Side-chain swaps in a nanobody against oligo-1,6-glucosidase

The starting design was a 118-residue nanobody with no reliably predicted position on its target, an oligo-1,6-glucosidase from Bacilli. All structures and binding effects described here were computed rather than measured.

Target sequence: MPTDQNQVNVEKELASGKIFDYYQKLIKLRKNEKLISDGHIKMFLKDHPQVFAYERFLDNSDKKVLVFTNFYGKECQAKLPKEYVNKNYQVLISNYEHNSNQFKQEIILKPYEVLAVVI

Starting nanobody: QVQLQESGGGLVQAGGSLRLSCAASGSTFGIVASGWYRQAPGKEREFVAAISIGGSTKYADSVKGRFTISRDNAKNTVYLQMNSLKPEDTAVYYCAVARPTYPLRAYWGQGTQVTVSS

Computed backbone of the complex, before any changes:
Amino acid sequence: MPTDQNQVNVEKELASGKIFDYYQKLIKLRKNEKLISDGHIKMFLKDHPQVFAYERFLDNSDKKVLVFTNFYGKECQAKLPKEYVNKNYQVLISNYEHNSNQFKQEIILKPYEVLAVVI
Amino acid sequence: QVQLQESGGGLVQAGGSLRLSCAASGSTFGIVASGWYRQAPGKEREFVAAISIGGSTKYADSVKGRFTISRDNAKNTVYLQMNSLKPEDTAVYYCAVARPTYPLRAYWGQGTQVTVSS
């Protein structure tokens, strides 16, 4: 049986004491729900063979959400548009843990990673 | 708590067509993309096609020009139209959705068998 190394068992994560972190991420998602659900969509990285990337924004706010999705079972790397390079960001939620809070020229996405951030 | 139900698989002659469906039910908030993967006996699961919330699509090279992914947002359903089928397309086809939700990356459906005879 093939193993999806990027799949995290909910029960295992709860047993490891990560339920508080999950709840905090859910709260952040709810605080940004209007932007995430109703915001305008601007696609980027359209030429990348494996990554979907888009920005959501509202007409009356400077806040933006960026979403990155790696649909491939291998790590991949993507160059960011200049407008995002060196911007500080806050992770809303991801299926991986993140330590960084500033974009560089490239982003590395782990297998099947979904990453949502606020800038 | 999203649930995925694939349908539309079956036995078809080479050169024929099938349309797979993937209906999503339950909590669909935060789904950012949907896709299809397949797994043939003895092989690793491989990417077939994906569609983003913004409507952009991506295809594996082996299916470009033959397969088309589409989405009906009102029905929360994603389709894979498979034309000009070849024996090497024989596999179990799995639907998946992508969400930025802890800790699961995507739900996979149970899969639907597609068998292409020569």
């Amino acid at each position: 049986m093939p193993t999806d190394q990027n799949q995290v068992n909910v029960e295992k994560e709860l047993a490891s004491g990560k339920i508080f972190d999950y709840y905090q991420k859910l709260i952040k998602l709810r605080k940004n729900e209007k932007l995430i659900s109703d915001g305008h969509i601007k696609m980027f990285l359209k030429d990348h063979p494996q990554v979907f990337a888009y920005e959501r924004f509202l007409d009356n706010s400077d806040k933006k959400v960026l979403v990155f999705t790696n649909f491939y079972g291998k790590e991949c790397q993507a160059k960011l548009p200049k407008e995002y390079v060196n911007k500080n960001y806050q992770v809303l939620i991801s299926n991986y843990e993140h330590n960084s809070n500033q974009f560089k020229q490239e982003i590395i996405l782990k297998p099947y990673e979904v990453l949502a951030v606020v800038i | 708590q999203v649930q995925l139900q694939e349908s539309g698989g079956g036995l078809v002659q080479a050169g024929g067509s099938l349309r797979l469906s993937c209906a999503a039910s339950g909590s669909t908030f935060g789904i950012v993309a949907s896709g299809w993967y397949r797994q043939a006996p003895g092989k690793e699961r491989e990417f077939v096609a994906a569609i983003s919330i913004g409507g952009s699509t991506k295809y594996a090279d082996s299916v470009k020009g033959r397969f088309t992914i589409s989405r009906d947002n009102a029905k929360n359903t994603v389709y894979l139209q498979m034309n000009s089928l070849k024996p090497e397309d024989t596999a179990v086809y799995y639907c998946a959705v992508a969400r930025p939700t802890y800790p699961l990356r995507a739900y996979w459906g149970q899969g639907t068998q597609v068998t292409v005879s020569s």

Numbering runs sequentially along each chain, not by an antibody scheme. Every swap was made in the nanobody, on the best design so far, called the parent.

The first design carried A33→F in CDR1, and the takeaway was that predicted binding deteriorated. Neither version settled convincingly on the target, so no contacts could explain the decline. The starting design remained the parent.

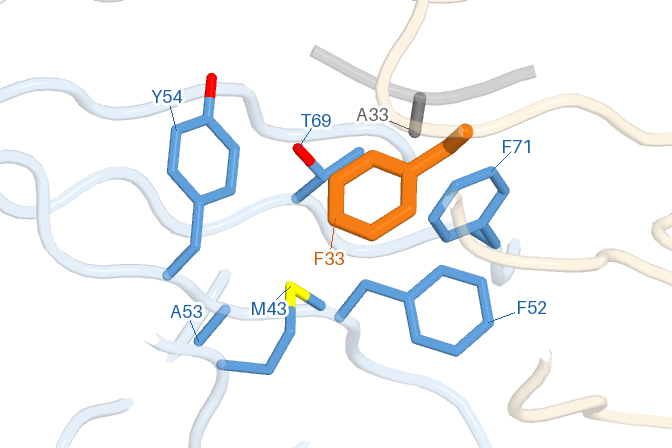
A33→F with target F52, Y54, T69 and F71, showing the old side chain in gray, the new one in orange and target residues in blue. Each close-up shows one of several predicted models, with close polar atoms joined by dashes; a bond that most other predictions lack is treated as absent in the text.

P100→L in CDR3 was likely a large improvement. The nanobody now took up a defined position, with L100 against target I93 and A116. Leucine may have reached a hydrophobic patch that proline could not, or freed the loop from proline's backbone constraint. This design became the parent.

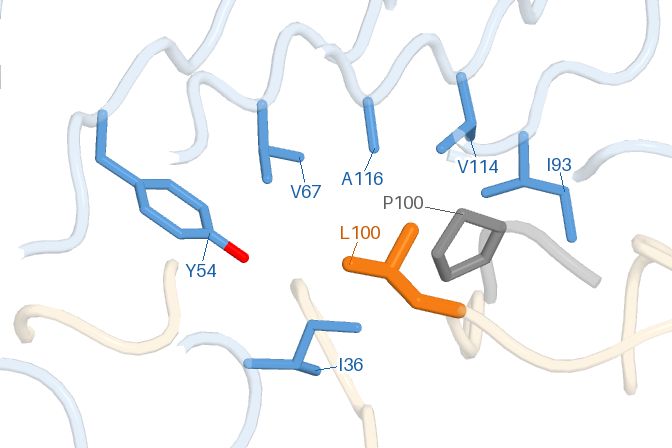
P100→L with target I36, V67, I93, V114 and A116.

With G54→W in CDR2, the target was expected to be held far more weakly. Glycine had only grazed target I41 and M43, and with tryptophan the nanobody's placement became uncertain. The loop probably needed glycine's small size or backbone freedom, and G54 stayed.

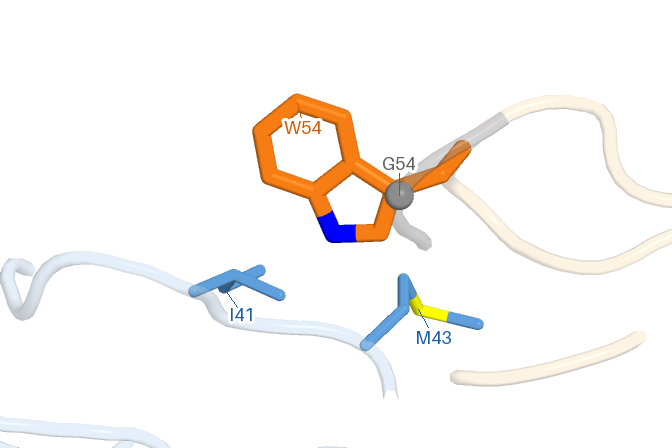
G54→W with target I41 and M43.

For F29→L in CDR1 together with L104→K in CDR3, predicted binding deteriorated. F29 had rested against target E33 and S37, which leucine scarcely reached. L104 had lain on target I93, S94 and V114, whereas lysine met target N95 and formed a salt bridge with E97, and the nanobody shifted. The charge pair apparently did not repay the lost packing, though neither swap could be blamed alone. Both were dropped.

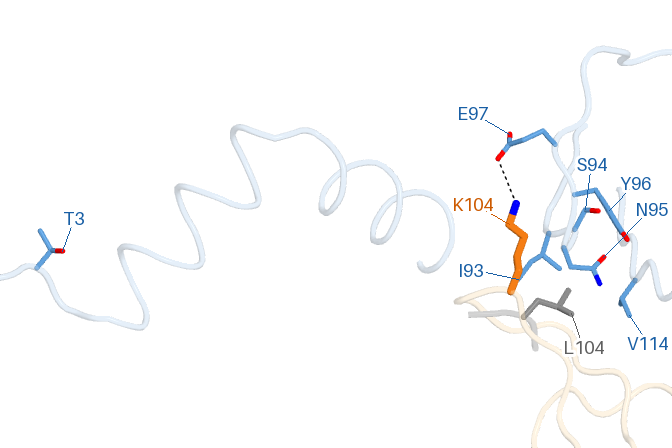
L104→K with target I93, S94, N95, E97 and V114.

R99→K with L100→P, both in CDR3, was likely a major setback. R99 had made no lasting target contact, but L100 had sat on target I93 and A116, and the new design lacked a dependable binding position. Proline was the stronger suspect, since the starting design had behaved similarly. The parent stood.

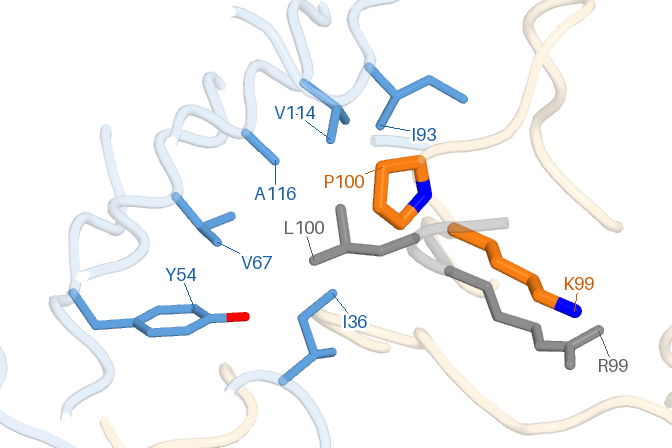
L100→P and R99→K with target I36, V67, I93 and A116.

Had S52→E in CDR2 been adopted, the modelled hold on the target would have been far weaker. Serine had touched target F52. Glutamate kept that contact and added target M43, while nanobody K58 gained a hydrogen bond to the backbone of target V51. These gains may have been outweighed by the cost of putting a long, charged side chain against nonpolar residues.

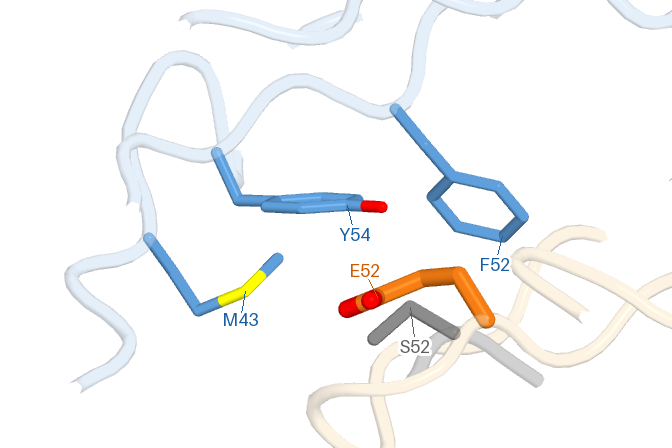
S52→E with target M43, F52 and Y54.

The takeaway for Y102→I in CDR3 was that predicted binding held steady. Isoleucine kept target Y22 and K25 and traded I93 for L26 and L29, while contact with target F71 passed from nanobody A33 to K58. This helical surface seemed to accept either aromatic or aliphatic packing. The parent kept Y102.

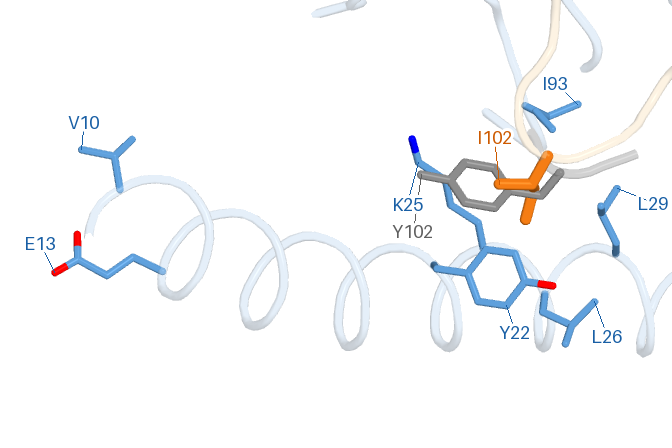
Y102→I with target Y22, K25, L26, L29 and I93.

L100→K with R105→K, both in CDR3, was computed to be a severe setback. The nanobody could no longer be placed with confidence. Since R105 had no consistent target partner, the likelier cause was the charge introduced where leucine had covered target I93 and A116. Neither swap was kept.

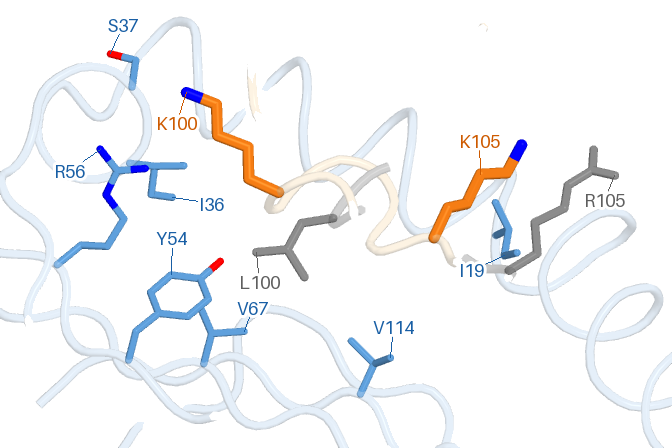
L100→K and R105→K with target I36, Y54, R56, V67 and V114.

With K58→V in CDR2, the predicted grip on the target was far weaker. Lysine had hydrogen-bonded to the backbone of target K46 and H48 and leaned on F52. Valine's short, nonpolar side chain could not supply those bonds, which may explain why no clear binding position remained. K58 was retained.

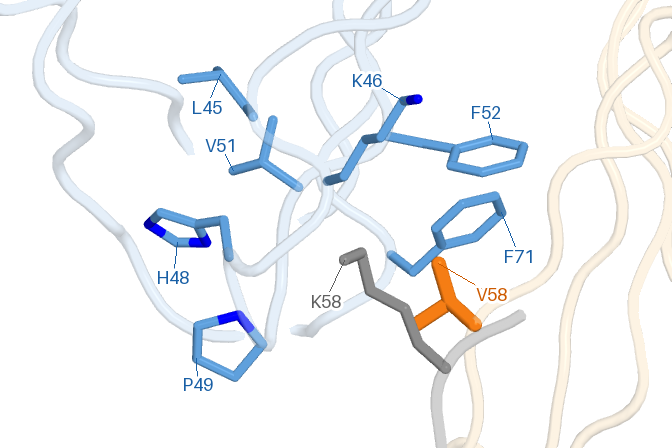
K58→V with target K46, H48, F52 and F71.

For R105→P in CDR3, computed binding stayed about level. Neither residue engaged the target steadily, and the loop apparently tolerated both the lost charge and the stiffer backbone. The swap was not carried forward.

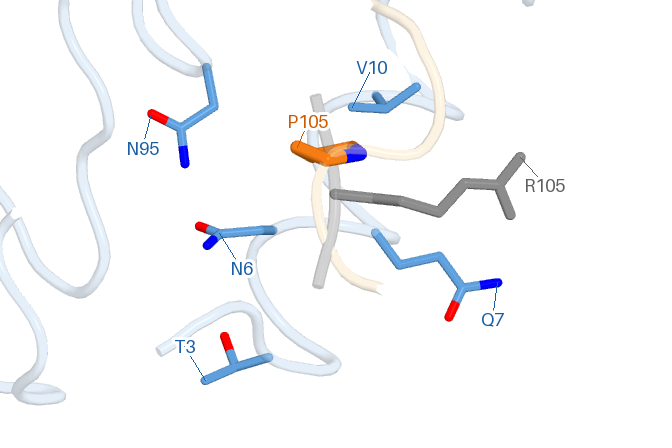
R105→P with target T3, N6, Q7, V10 and N95.

S56→T in CDR2 with A98→W in CDR3 was likely an improvement. Threonine sat on target F52 as serine had. Alanine had just brushed target V114, whereas tryptophan spread across T69, Y112 and V114. Nanobody L100 also gained target V67, and nanobody K58 replaced A33 against target F71. The broad indole ring offered a plausible explanation, but neither swap was tried alone. Both entered the new parent.

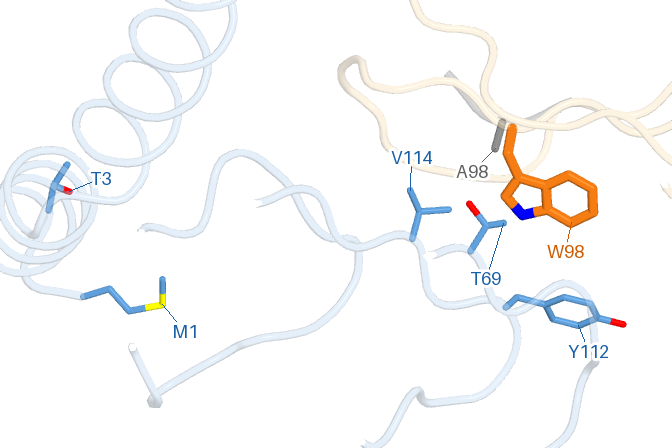
A98→W with target T69, Y112 and V114.

With A33→F in CDR1 made on this parent, the target was expected to be held more tightly. Alanine had touched only target F52, while phenylalanine also reached T69 and F71. Nanobody V32 gained target T69, nanobody Y102 hydrogen-bonded to target E13, nanobody L100 traded target V67 for I36, and nanobody A50 lost target F71. The same swap had hurt the starting design, suggesting that the ring paid off only within an established interface. This design became the parent.

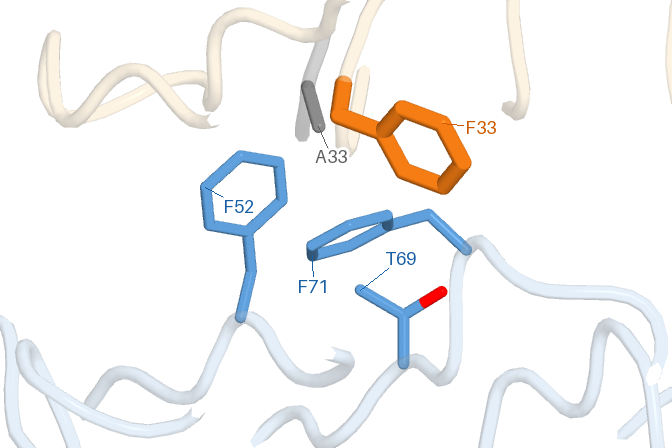
A33→F with target F52, T69 and F71.

The takeaway for I51→V in CDR2 was essentially unchanged predicted binding. Both side chains made only glancing contact with target F52, so the smaller one probably gave up little. I51 stayed.

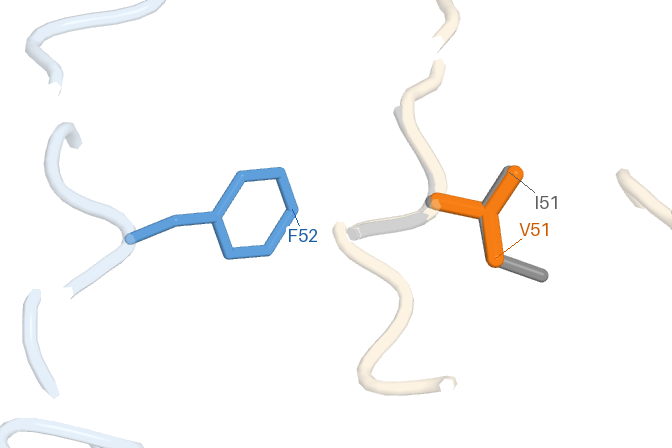
I51→V with target F52.

S52→R in CDR2 was likely a large setback. Arginine added target M43 and Y54 to serine's contact with F52, but nanobody F29, V32 and I53 lost target I36, V67 and Y54, respectively. Long side chains of both charges had now fared badly here, pointing to crowding or charge burial rather than the sign of the charge. Serine was kept.

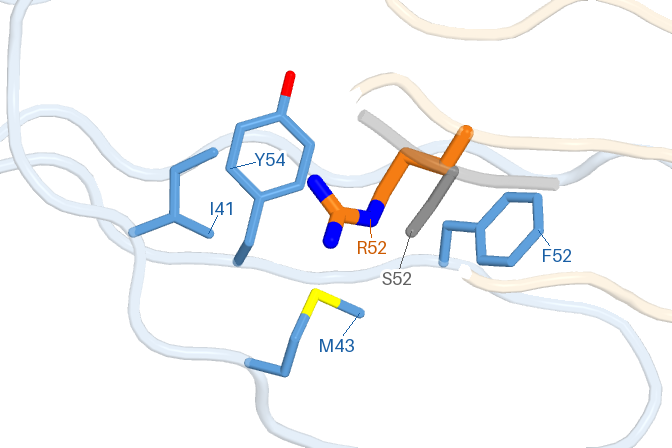
S52→R with target I41, M43, F52 and Y54.

Had K58→V in CDR2 been adopted on this parent, the modelled hold would have weakened. This time the nanobody stayed in place, with valine still against target F52 and F71 and nanobody S52 gaining target M43. The hydrogen bonds to the backbone of target K46 and H48 were gone, however. The more developed interface seemed to cushion their loss without making up for it.

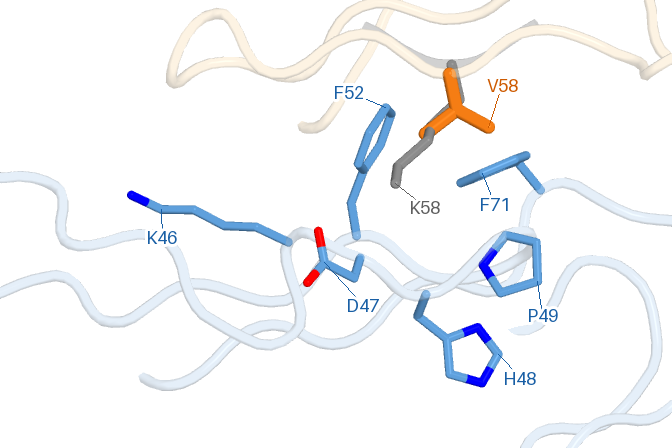
K58→V with target K46, D47, H48, F52 and F71.

For I31→W in CDR1, predicted binding held steady. Tryptophan, like isoleucine, only skimmed target Y54, so the extra bulk found no new surface. Nanobody V32 lost target V67 and T69 at no evident cost. The parent was unchanged.

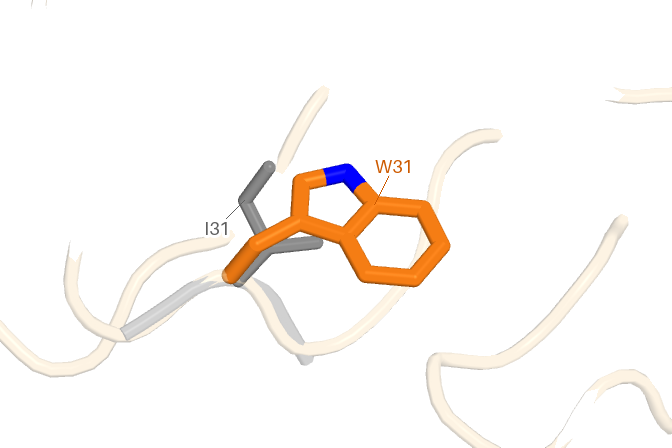
I31→W, with no target residue near enough to be drawn.

G54→H in CDR2 was likely a setback. Histidine pressed against target I41 and M43, which glycine had hardly reached, so contacts alone did not explain the decline. Together with the tryptophan result, it again suggested a need for little bulk or a flexible backbone. The swap was dropped.

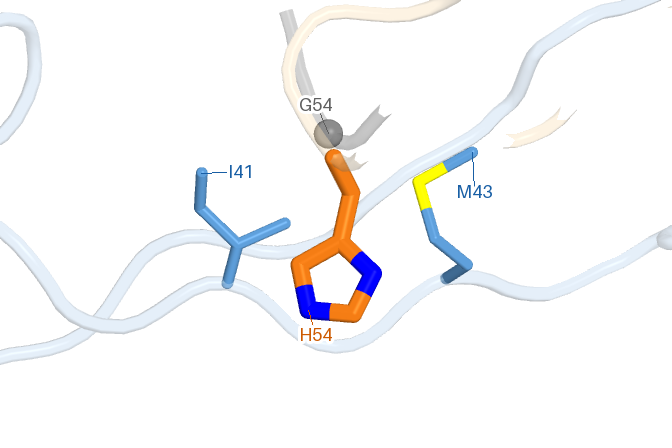
G54→H with target I41 and M43.

The best design overall carried A33→F, S56→T, A98→W and P100→L. It ranked far above the start and had a confidently predicted interface.

Final nanobody: QVQLQESGGGLVQAGGSLRLSCAASGSTFGIVFSGWYRQAPGKEREFVAAISIGGTTKYADSVKGRFTISRDNAKNTVYLQMNSLKPEDTAVYYCAVWRLTYPLRAYWGQGTQVTVSS

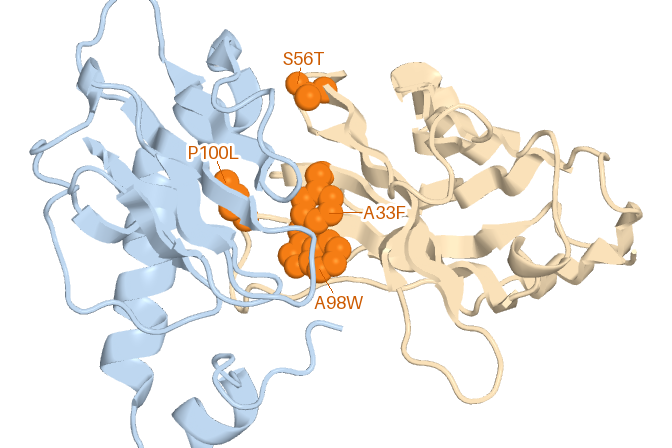
The final complex, with the target in pale blue, the nanobody in pale orange and side chains that differ from the start as orange spheres.

Against this target, the predictions favored a largely hydrophobic interface anchored by CDR3. Leucine at nanobody position 100, finally lying on target I36, I93 and A116, gave the clearest gain. Tryptophan at 98, introduced alongside T56, ended up against target P2, Y112 and V114. Position 102 accepted tyrosine or isoleucine against target Y22 and K25. Nanobody L104 covered target I93 to N95 and V114, and nanobody F29 covered target E33, I36 and S37, though these two were tested only together.

The aromatic patch at target F52 and F71 favored phenylalanine at nanobody position 33 once the interface was established, and lysine at 58, which also reached the backbone of target K46 and H48. Nanobody framework residues Y37 and F47 contacted target F71 as well, but were never varied.

The predictions favored keeping the nanobody's S52 and G54 small, and were indifferent to the swaps tried at 31, 51 and 105. They disfavored long charged side chains at 52, rings at 54, valine at 58, and designs with proline or lysine at 100 or with L29 and K104 together.